Editing a minibinder against a WxcM-like domain-containing protein from Comamonas

The binder covered the N-terminal strand of this Comamonas WxcM-like domain-containing protein, together with a nearby loop rich in small, polar residues and the start of the strand that follows it.

Target sequence: MDPLLLSCGAIVYPSKVIPHAKGNILHGLKRSSPGYIDFGEAYFSMVSCGEVKGWKKHLRMSMNLLVPIGSICFHLEAEDGSSAEKVVLGENHYQRLFVPPGVWMAFEGVGQSTNLLLNIASIEHDPTESVTREFSR

Starting binder, 65 residues: DEERRRRLQDIGIRLALPIREKLRPLARELHRLGFRVNITFRIPVREEGGKLVLYITVNIVITEQ

The predicted pose of the binder on its target:
Amino acid sequence: MDPLLLSCGAIVYPSKVIPHAKGNILHGLKRSSPGYIDFGEAYFSMVSCGEVKGWKKHLRMSMNLLVPIGSICFHLEAEDGSSAEKVVLGENHYQRLFVPPGVWMAFEGVGQSTNLLLNIASIEHDPTESVTREFSR
Amino acid sequence: DEERRRRLQDIGIRLALPIREKLRPLARELHRLGFRVNITFRIPVREEGGKLVLYITVNIVITEQ
């Protein structure tokens, strides 16, 4: 897959899957990877089919997001509302989504069973640097 | 090889980023006129006739809100 630069400021990078008879290796993030800023924390989040988490905007955190299980649709908006884009990541479209500060993000479960993302964040969780708003279809 | 392909792709991203920033004021102006503006860059590195070729393609979708 080709890198994709989004209007909002996010970037979709290719991510490697190494096939193996005993189980595939899905690459995450290297210190040398494009989009690496710093390491603050990493966590998993789940979202059931049809459910949405977000909207959330971080003022300082950069995110590198991967979906190794299931399928998740990321809704992305520019800070000023000038763009609105969707990116689907999943085990069959294994890619890494870089989200810089300022971008509004919500994510929706598309897979009918487990949908699991990993966020590798540039800072530790800090509720004072994020804002939320209600998602509506 | 794979390393040369990856380095060329990284250079393509670095070329595209300033162009995206230059387009942002025009996107903002269109937004003030009531349009949603989605500008995306796709940056393929392909092999054509045994040679590496870098493309920087731009897709612009302007939609009335």
């Amino acid at each position: 897959m080709d890198p994709l630069l989004l209007s909002c400021g996010a970037i979709v990078y290719p991510s490697k899957v190494i096939p193996h008879a005993k189980g595939n290796i899905l690459h995450g993030l290297k210190r040398s990877s494009p989009g690496y800023i710093d390491f603050g924390e990493a966590y998993f989040s789940m979202v059931s089919c049809g459910e949405v988490k977000g909207w959330k905007k971080h003022l300082r955190m950069s995110m590198n997001l991967l979906v190794p299980i299931g399928s998740i649709c990321f809704h992305l908006e520019a800070e000023d509302g000038s763009s609105a884009e969707k990116v689907v990541l999943g085990e069959n479209h294994y890619q890494r989504l870089f989200v810089p500060p300022g971008v509004w993000m919500a994510f929706e479960g598309v897979g009918q069973s487990t949908n699991l993302l990993l966020n590798i964040a540039s800072i530790e969780h800090d509720p004072t640097e994020s804002v939320t708003r209600e998602f509506s279809r | 090889d794979e390393e040369r392909r990856r380095r060329l792709q990284d250079i393509g991203i670095r070329l595209a980023l300033p162009i995206r920033e230059k387009l942002r004021p025009l996107a903002r102006e269109l937004h003030r006129l009531g349009f949603r503006v989605n500008i995306t860059f796709r940056i393929p590195v392909r092999e054509e006739g045994g040679k590496l070729v870098l493309y920087i393609t731009v897709n612009i979708v302007i939609t009335e809100q």

All structures and binding effects here were computed, and it would take experiments to confirm them.

At the start, the binder's first strand paired with the target backbone at P3, L5, S7 and S82, while its helix lay over target L5 and reached G81. Each mutant was compared with the reference, meaning the best design up to that point.

The first mutant combined R36P, N38T, F41Y and R42N and was far inferior by the score. It could not be placed reliably on the target. All four edits lay in the pairing strand, where binder R36 and N38 had hydrogen bonded to the backbone of target G81 and A84. Proline suits strands poorly, but no edit could be singled out.

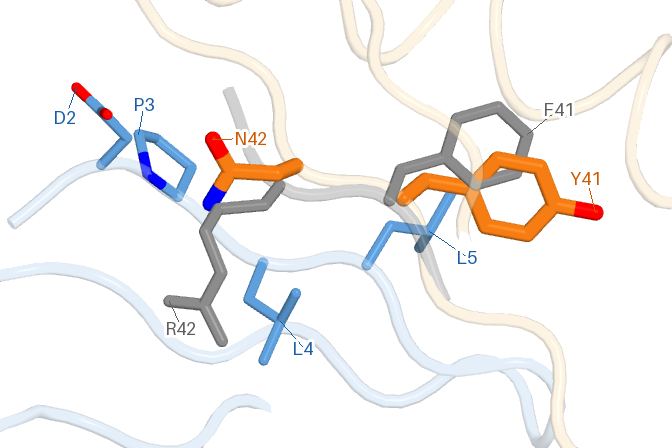
F41Y and R42N beside target D2, P3, L4 and L5, with old side chains gray, new ones orange and target residues blue. In every panel, a dashed line is a polar contact in that particular model; the text follows the consensus of the predictions, so the two can differ.

I39P alone was predicted to bind far more weakly. Binder I39 had made backbone hydrogen bonds with target S7, and the mutant had no dependable binding geometry. Proline lacks an amide hydrogen and restricts the backbone, which probably disrupted the pairing.

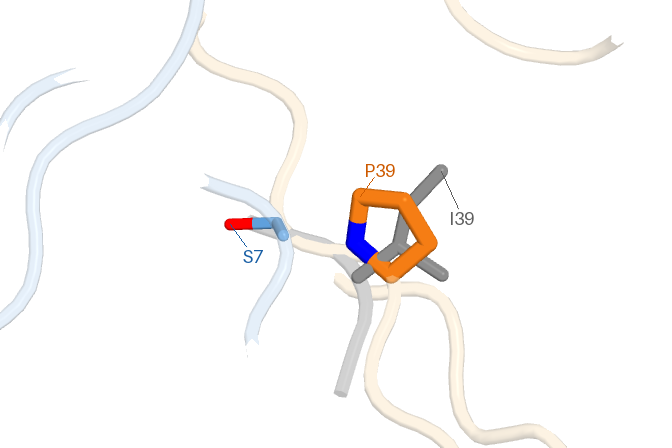
I39P next to target S7.

V37M was expected to reduce affinity. This strand position kept its backbone bond to target S82, but binder I13 and R20 lost contact with target Y13 and G9, respectively. The longer side chain may have nudged the helix.

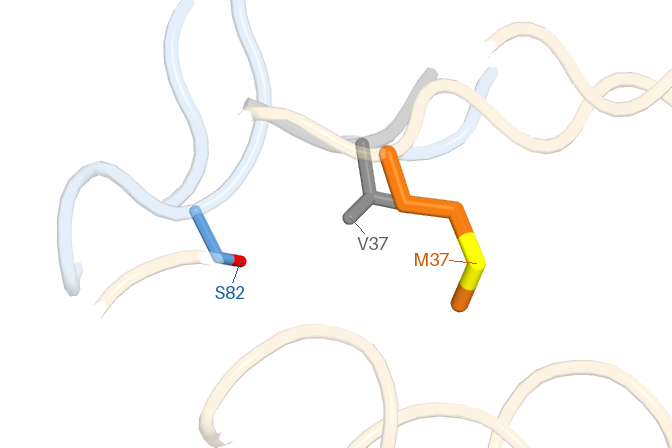
V37M with target S82.

Together, I13L, V37M, P44S and T63S were predicted to bind more tightly. In the helix, binder L13 traded target P3 and L5 for I11 while keeping Y13. Binder S44 hydrogen bonded to target D2, which proline had only rested against. Binder M37 lost its backbone bond to target S82, and position 63 stayed off the interface. Since V37M alone had been unfavorable, the other edits presumably compensated or changed its setting. All four entered the reference.

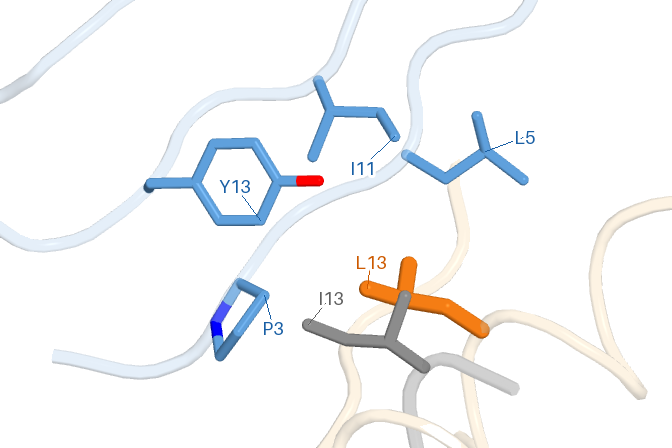
I13L among target P3, L5, I11 and Y13.

F41Y by itself proved far inferior by the score. Like phenylalanine, the tyrosine in the binder strand paired with and lay against target L5, so the contacts did not explain the drop. One possibility is that the added hydroxyl was poorly accommodated in a nonpolar spot.

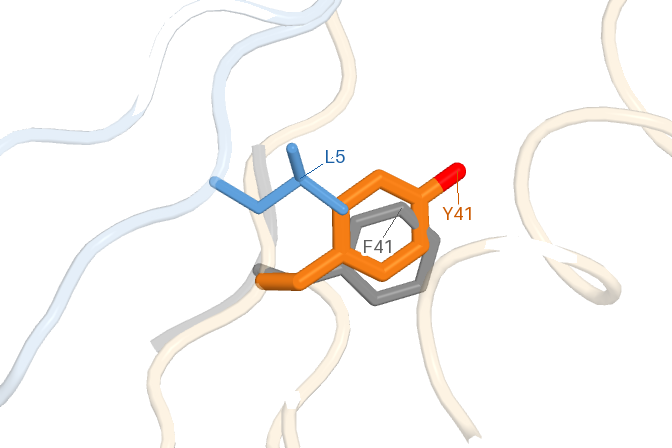
F41Y against target L5.

R6K left predicted affinity essentially unchanged. The arginine, early in the binder helix, had hydrogen bonded to the backbone of target S32, whereas lysine found no lasting partner. That bond apparently mattered little, and the reference retained R6.

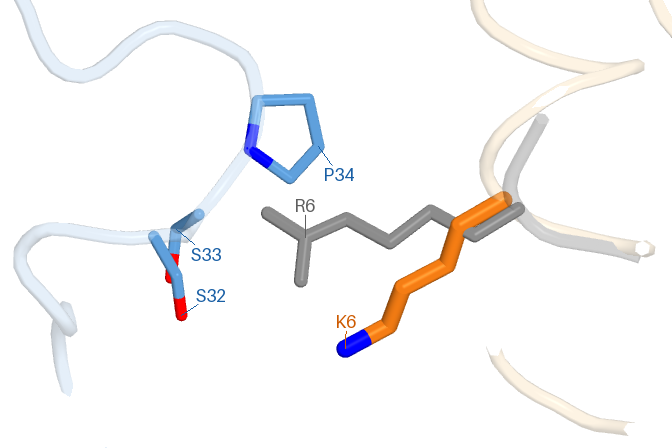
R6K near target S32, S33 and P34.

With R20D, R28N, T40L and R42F, the binder was expected to lose much of its affinity. No trustworthy complex emerged. The edits removed the side chains behind binder R20's bonds to the backbone of target S7 and C8, R28's salt bridge to target D80, and R42's contact with target D2 and L4. Losing three arginines and adding an aspartate plausibly suited this acidic site badly, though the effects could not be separated.

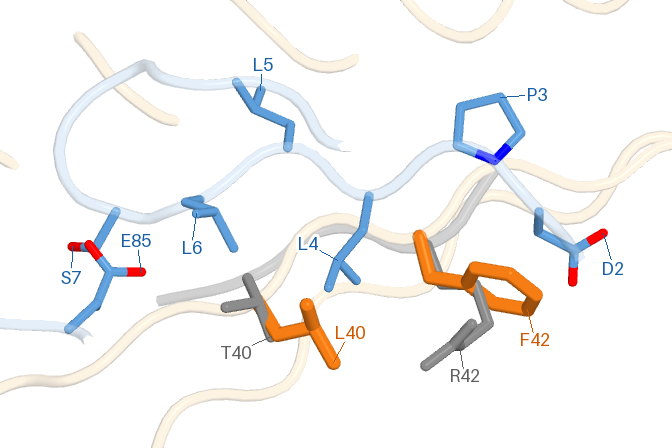
T40L and R42F, overlaid on the earlier design's pose, near target D2 to S7 and E85.

F41V was predicted to weaken binding. Valine preserved the backbone pairing with target L5 but no longer lay against its side chain. Binder A16 picked up a contact with that leucine, while Q9 and L13 lost target P3 and I11, suggesting that the helix shifted around the smaller residue.

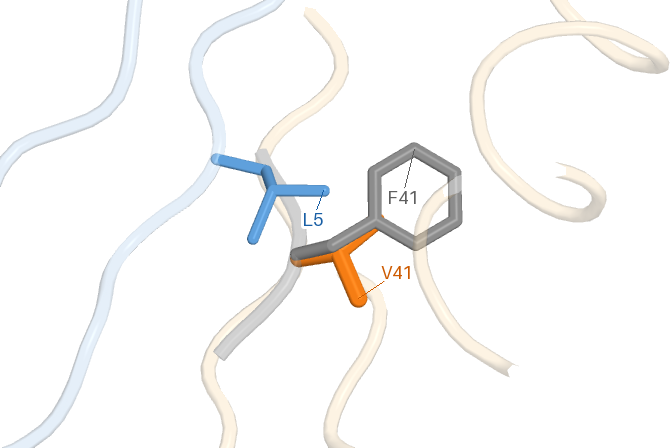
F41V beside target L5.

The mutant carrying R6I, A27I, R28K and R36Y scored as inferior. Binder I27 gained contact with target S82, and Y36 spread along target S82 to A84. However, binder K28 did not maintain the salt bridge to target D80, I6 had no bond to target S32, and N38 lost its bond to target A84. The extra surface contact perhaps failed to repay those polar losses.

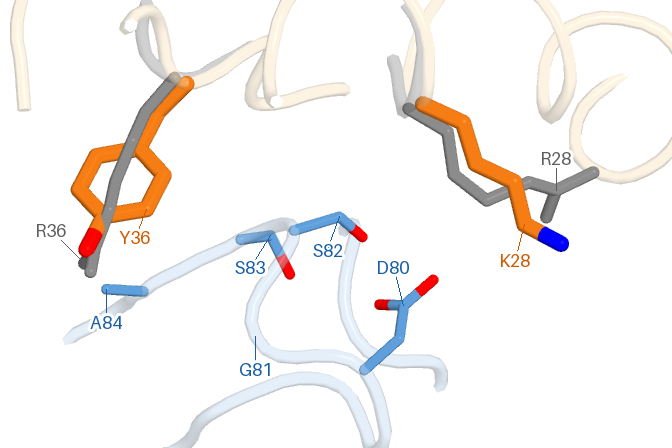
R36Y and R28K along target D80 to A84.

R20L was expected to enhance affinity. In the middle of the helix, arginine had touched target L5 and bonded to the backbone of S7 and C8; leucine simply nestled against L5 and S7. Binder R24 took over bonding to target S7, H31 bonded to the backbone of target D80, and R36 formed a salt bridge with target E77, although R24 and R28 gave up their bridges to D80. A nonpolar side chain probably made a better cover for target L5. The edit was carried forward.

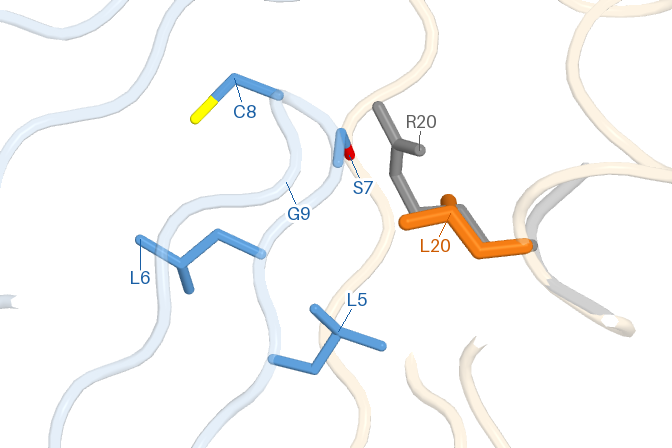
R20L beside target L5 to G9.

P18A came out superior by the score. Neither residue made a lasting target contact, and changes elsewhere were mixed: binder T40 regained target L6, while L13 and R28 left target Y13 and D80. Replacing a mid-helix proline restores a backbone hydrogen bond, so a more regular helix is a reasonable explanation. This mutant became the reference.

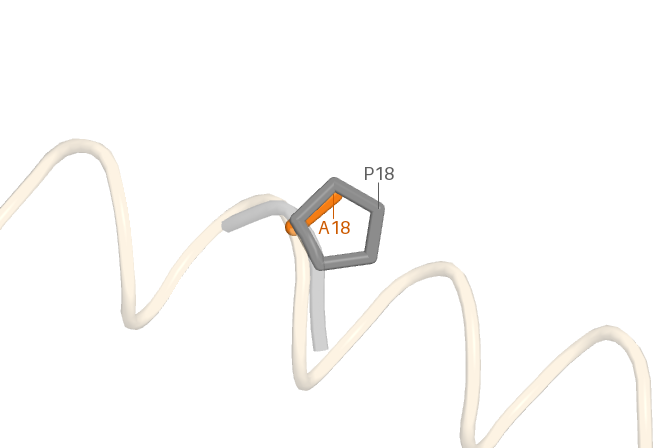
P18A, with no target residue close enough to be drawn.

Combining I19M, K22A, F41Y and I43V gave weaker predicted binding. The two helix positions stayed clear of the target, and the strand positions still paired with target L5 and P3. Binder R24 lost its bond to target S7. F41Y was a suspect given its earlier result alone, but it was not isolated here.

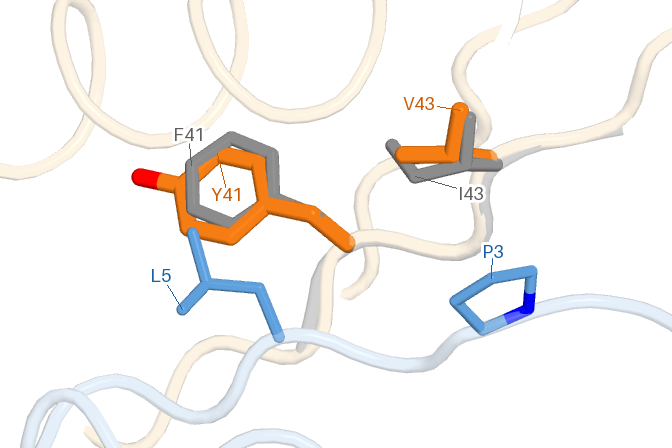
F41Y and I43V with target P3 and L5.

L17T, A27N, R36Q and R42K were jointly expected to lower affinity. Binder T17 only grazed target L5, which leucine had covered. Binder Q36 bonded to the backbone of target A84 but lacked arginine's links to E77 and G81. Binder N27 met target S82, and K42 preserved the contacts with target D2 and L4. Reduced nonpolar cover and a looser hold on the loop could both have contributed, despite binder R28 regaining its bridge to target D80.

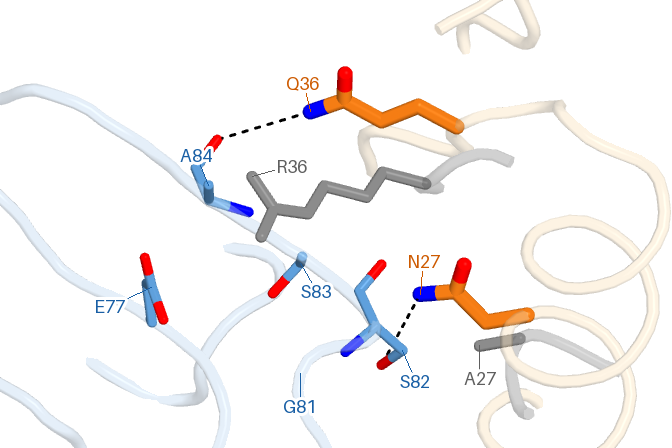
R36Q and A27N near target E77 and G81 to A84.

The set Q9K, L13I, A16V and F41N was far inferior by the score. Its position on the target was too uncertain to read contacts from. The original residues had clustered around target P3, L5 and I11, and a small polar asparagine in place of phenylalanine may have undermined that nonpolar patch, although three other edits accompanied it.

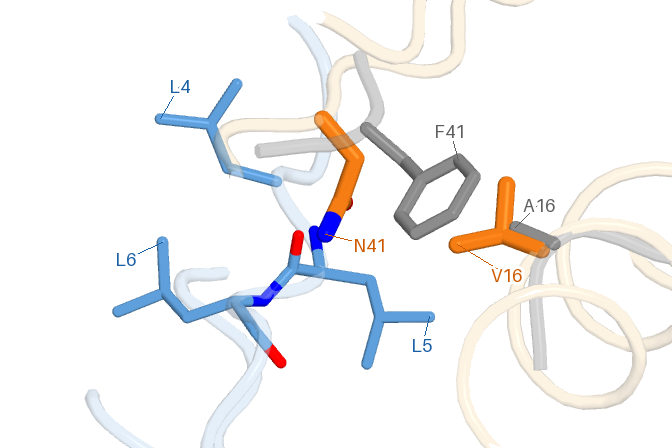
F41N and A16V, overlaid on the earlier design's pose, by target L4, L5 and L6.

A mutant with L20Q, R36Y, N38G and F41Y was predicted to bind much more weakly. Binder Q20 bonded to the backbone of target L6 and S7 but stopped covering L5. Binder Y36 lacked the links to target E77 and G81, and G38 gave up target A84 and E85. Binder Y41 kept its contacts with target L5. Several plausible liabilities coincided, including glycine's flexibility in a strand.

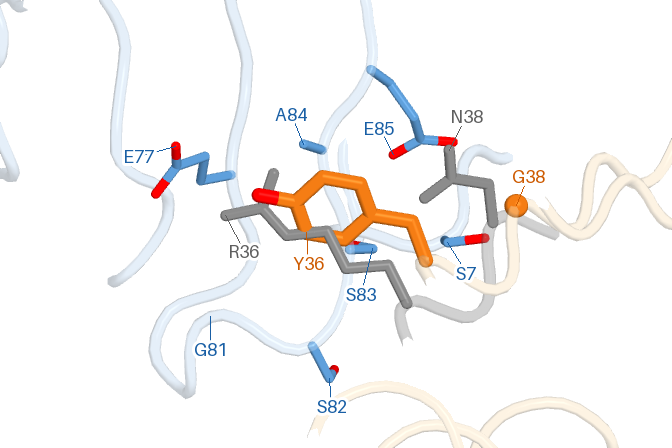
R36Y and N38G around target S7, E77 and G81 to E85.

I39P, tried again on the current reference, was expected to reduce affinity. This time the complex held, and proline retained contact and a backbone bond with target S7, presumably through its carbonyl. Another bond to S7 disappeared, as did binder R36's links to target E77 and G81. The missing amide hydrogen again offered a likely cause.

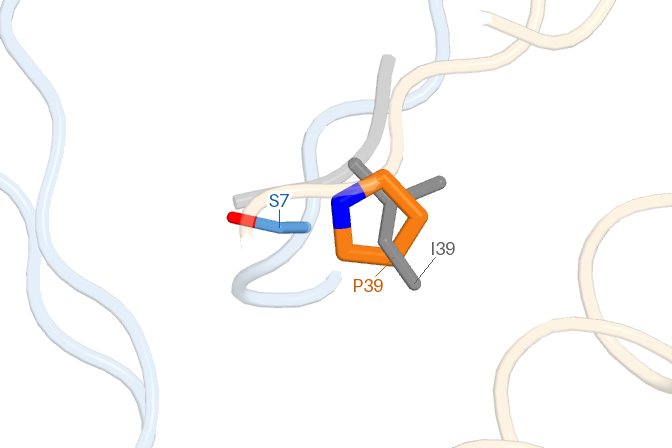
I39P alongside target S7.

Q9A, A27G, F41L and S44N together caused a large fall in predicted affinity. Binder A9 lost target P3, but L41 still lay against target L5, N44 still bonded to target D2, and G27 remained marginal to target S82. These modest contact changes hardly explained the size of the fall; glycine may have destabilized the helix.

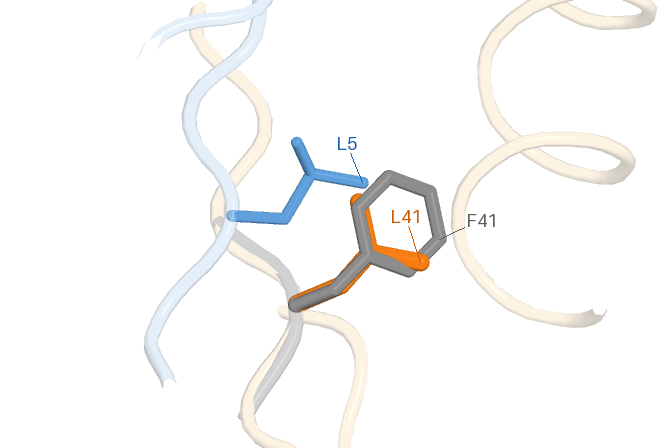
F41L next to target L5.

By the score, L13Y was inferior. The binder's new tyrosine kept target P3 and reached target Y13, but lost target I11. Leucine's smaller aliphatic side chain seemed to fit this part of the patch better.

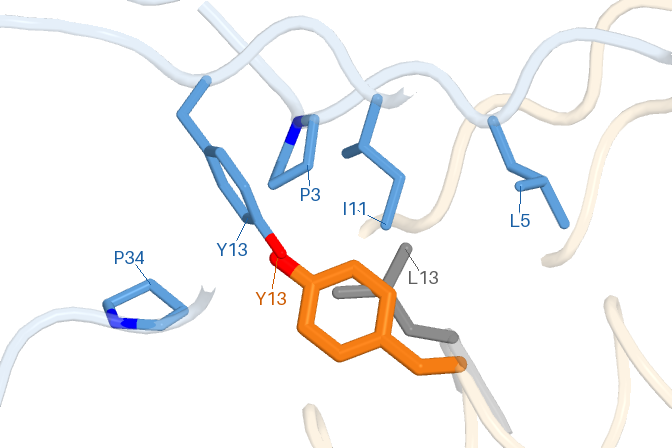
L13Y among target P3, L5, I11, Y13 and P34.

F41M was predicted to bind more weakly. Methionine maintained both the pairing and the side-chain contact with target L5, while neighboring binder T40 lost target L6. A flexible chain may have filled the space less well than a rigid ring.

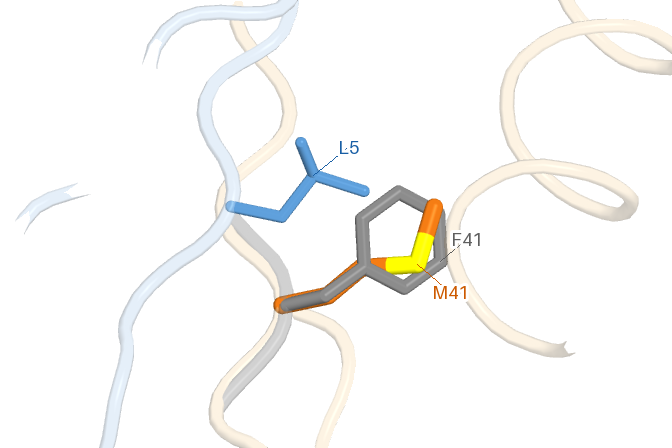
F41M against target L5.

The best design overall was therefore the reference reached with P18A, carrying I13L, P18A, R20L, V37M, P44S and T63S. It was far superior to the start by the score, and its interface was modelled with confidence.

Final binder: DEERRRRLQDIGLRLALAILEKLRPLARELHRLGFRMNITFRISVREEGGKLVLYITVNIVISEQ

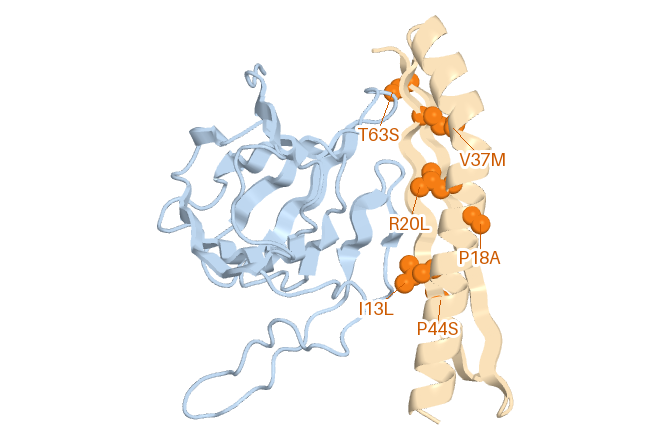
The final complex, with the target pale blue, the binder pale orange and side chains that differ from the start as orange spheres.

For this target, the predictions favor a binder strand that pairs through positions 43, 41, 39 and 37 with target P3, L5, S7 and S82, backed by nonpolar cover for target L5. Phenylalanine was preferred at binder 41, where valine, methionine and especially tyrosine each did worse alone. Leucine suited binder 20, and was preferred over tyrosine at 13. Binder L17 also covered target L5, though it was never edited alone.

Around that center, the favored design used polar side chains: binder R36 for target E77 and G81, H31 for the loop backbone, N38 for target A84, R24 for target S7 and S44 for target D2. Their individual contributions were not isolated. The predictions argue against proline at binder 39 or in mid-helix at 18 and, more tentatively, against stripping arginines near the target's acidic residues or making the cover over target L5 polar.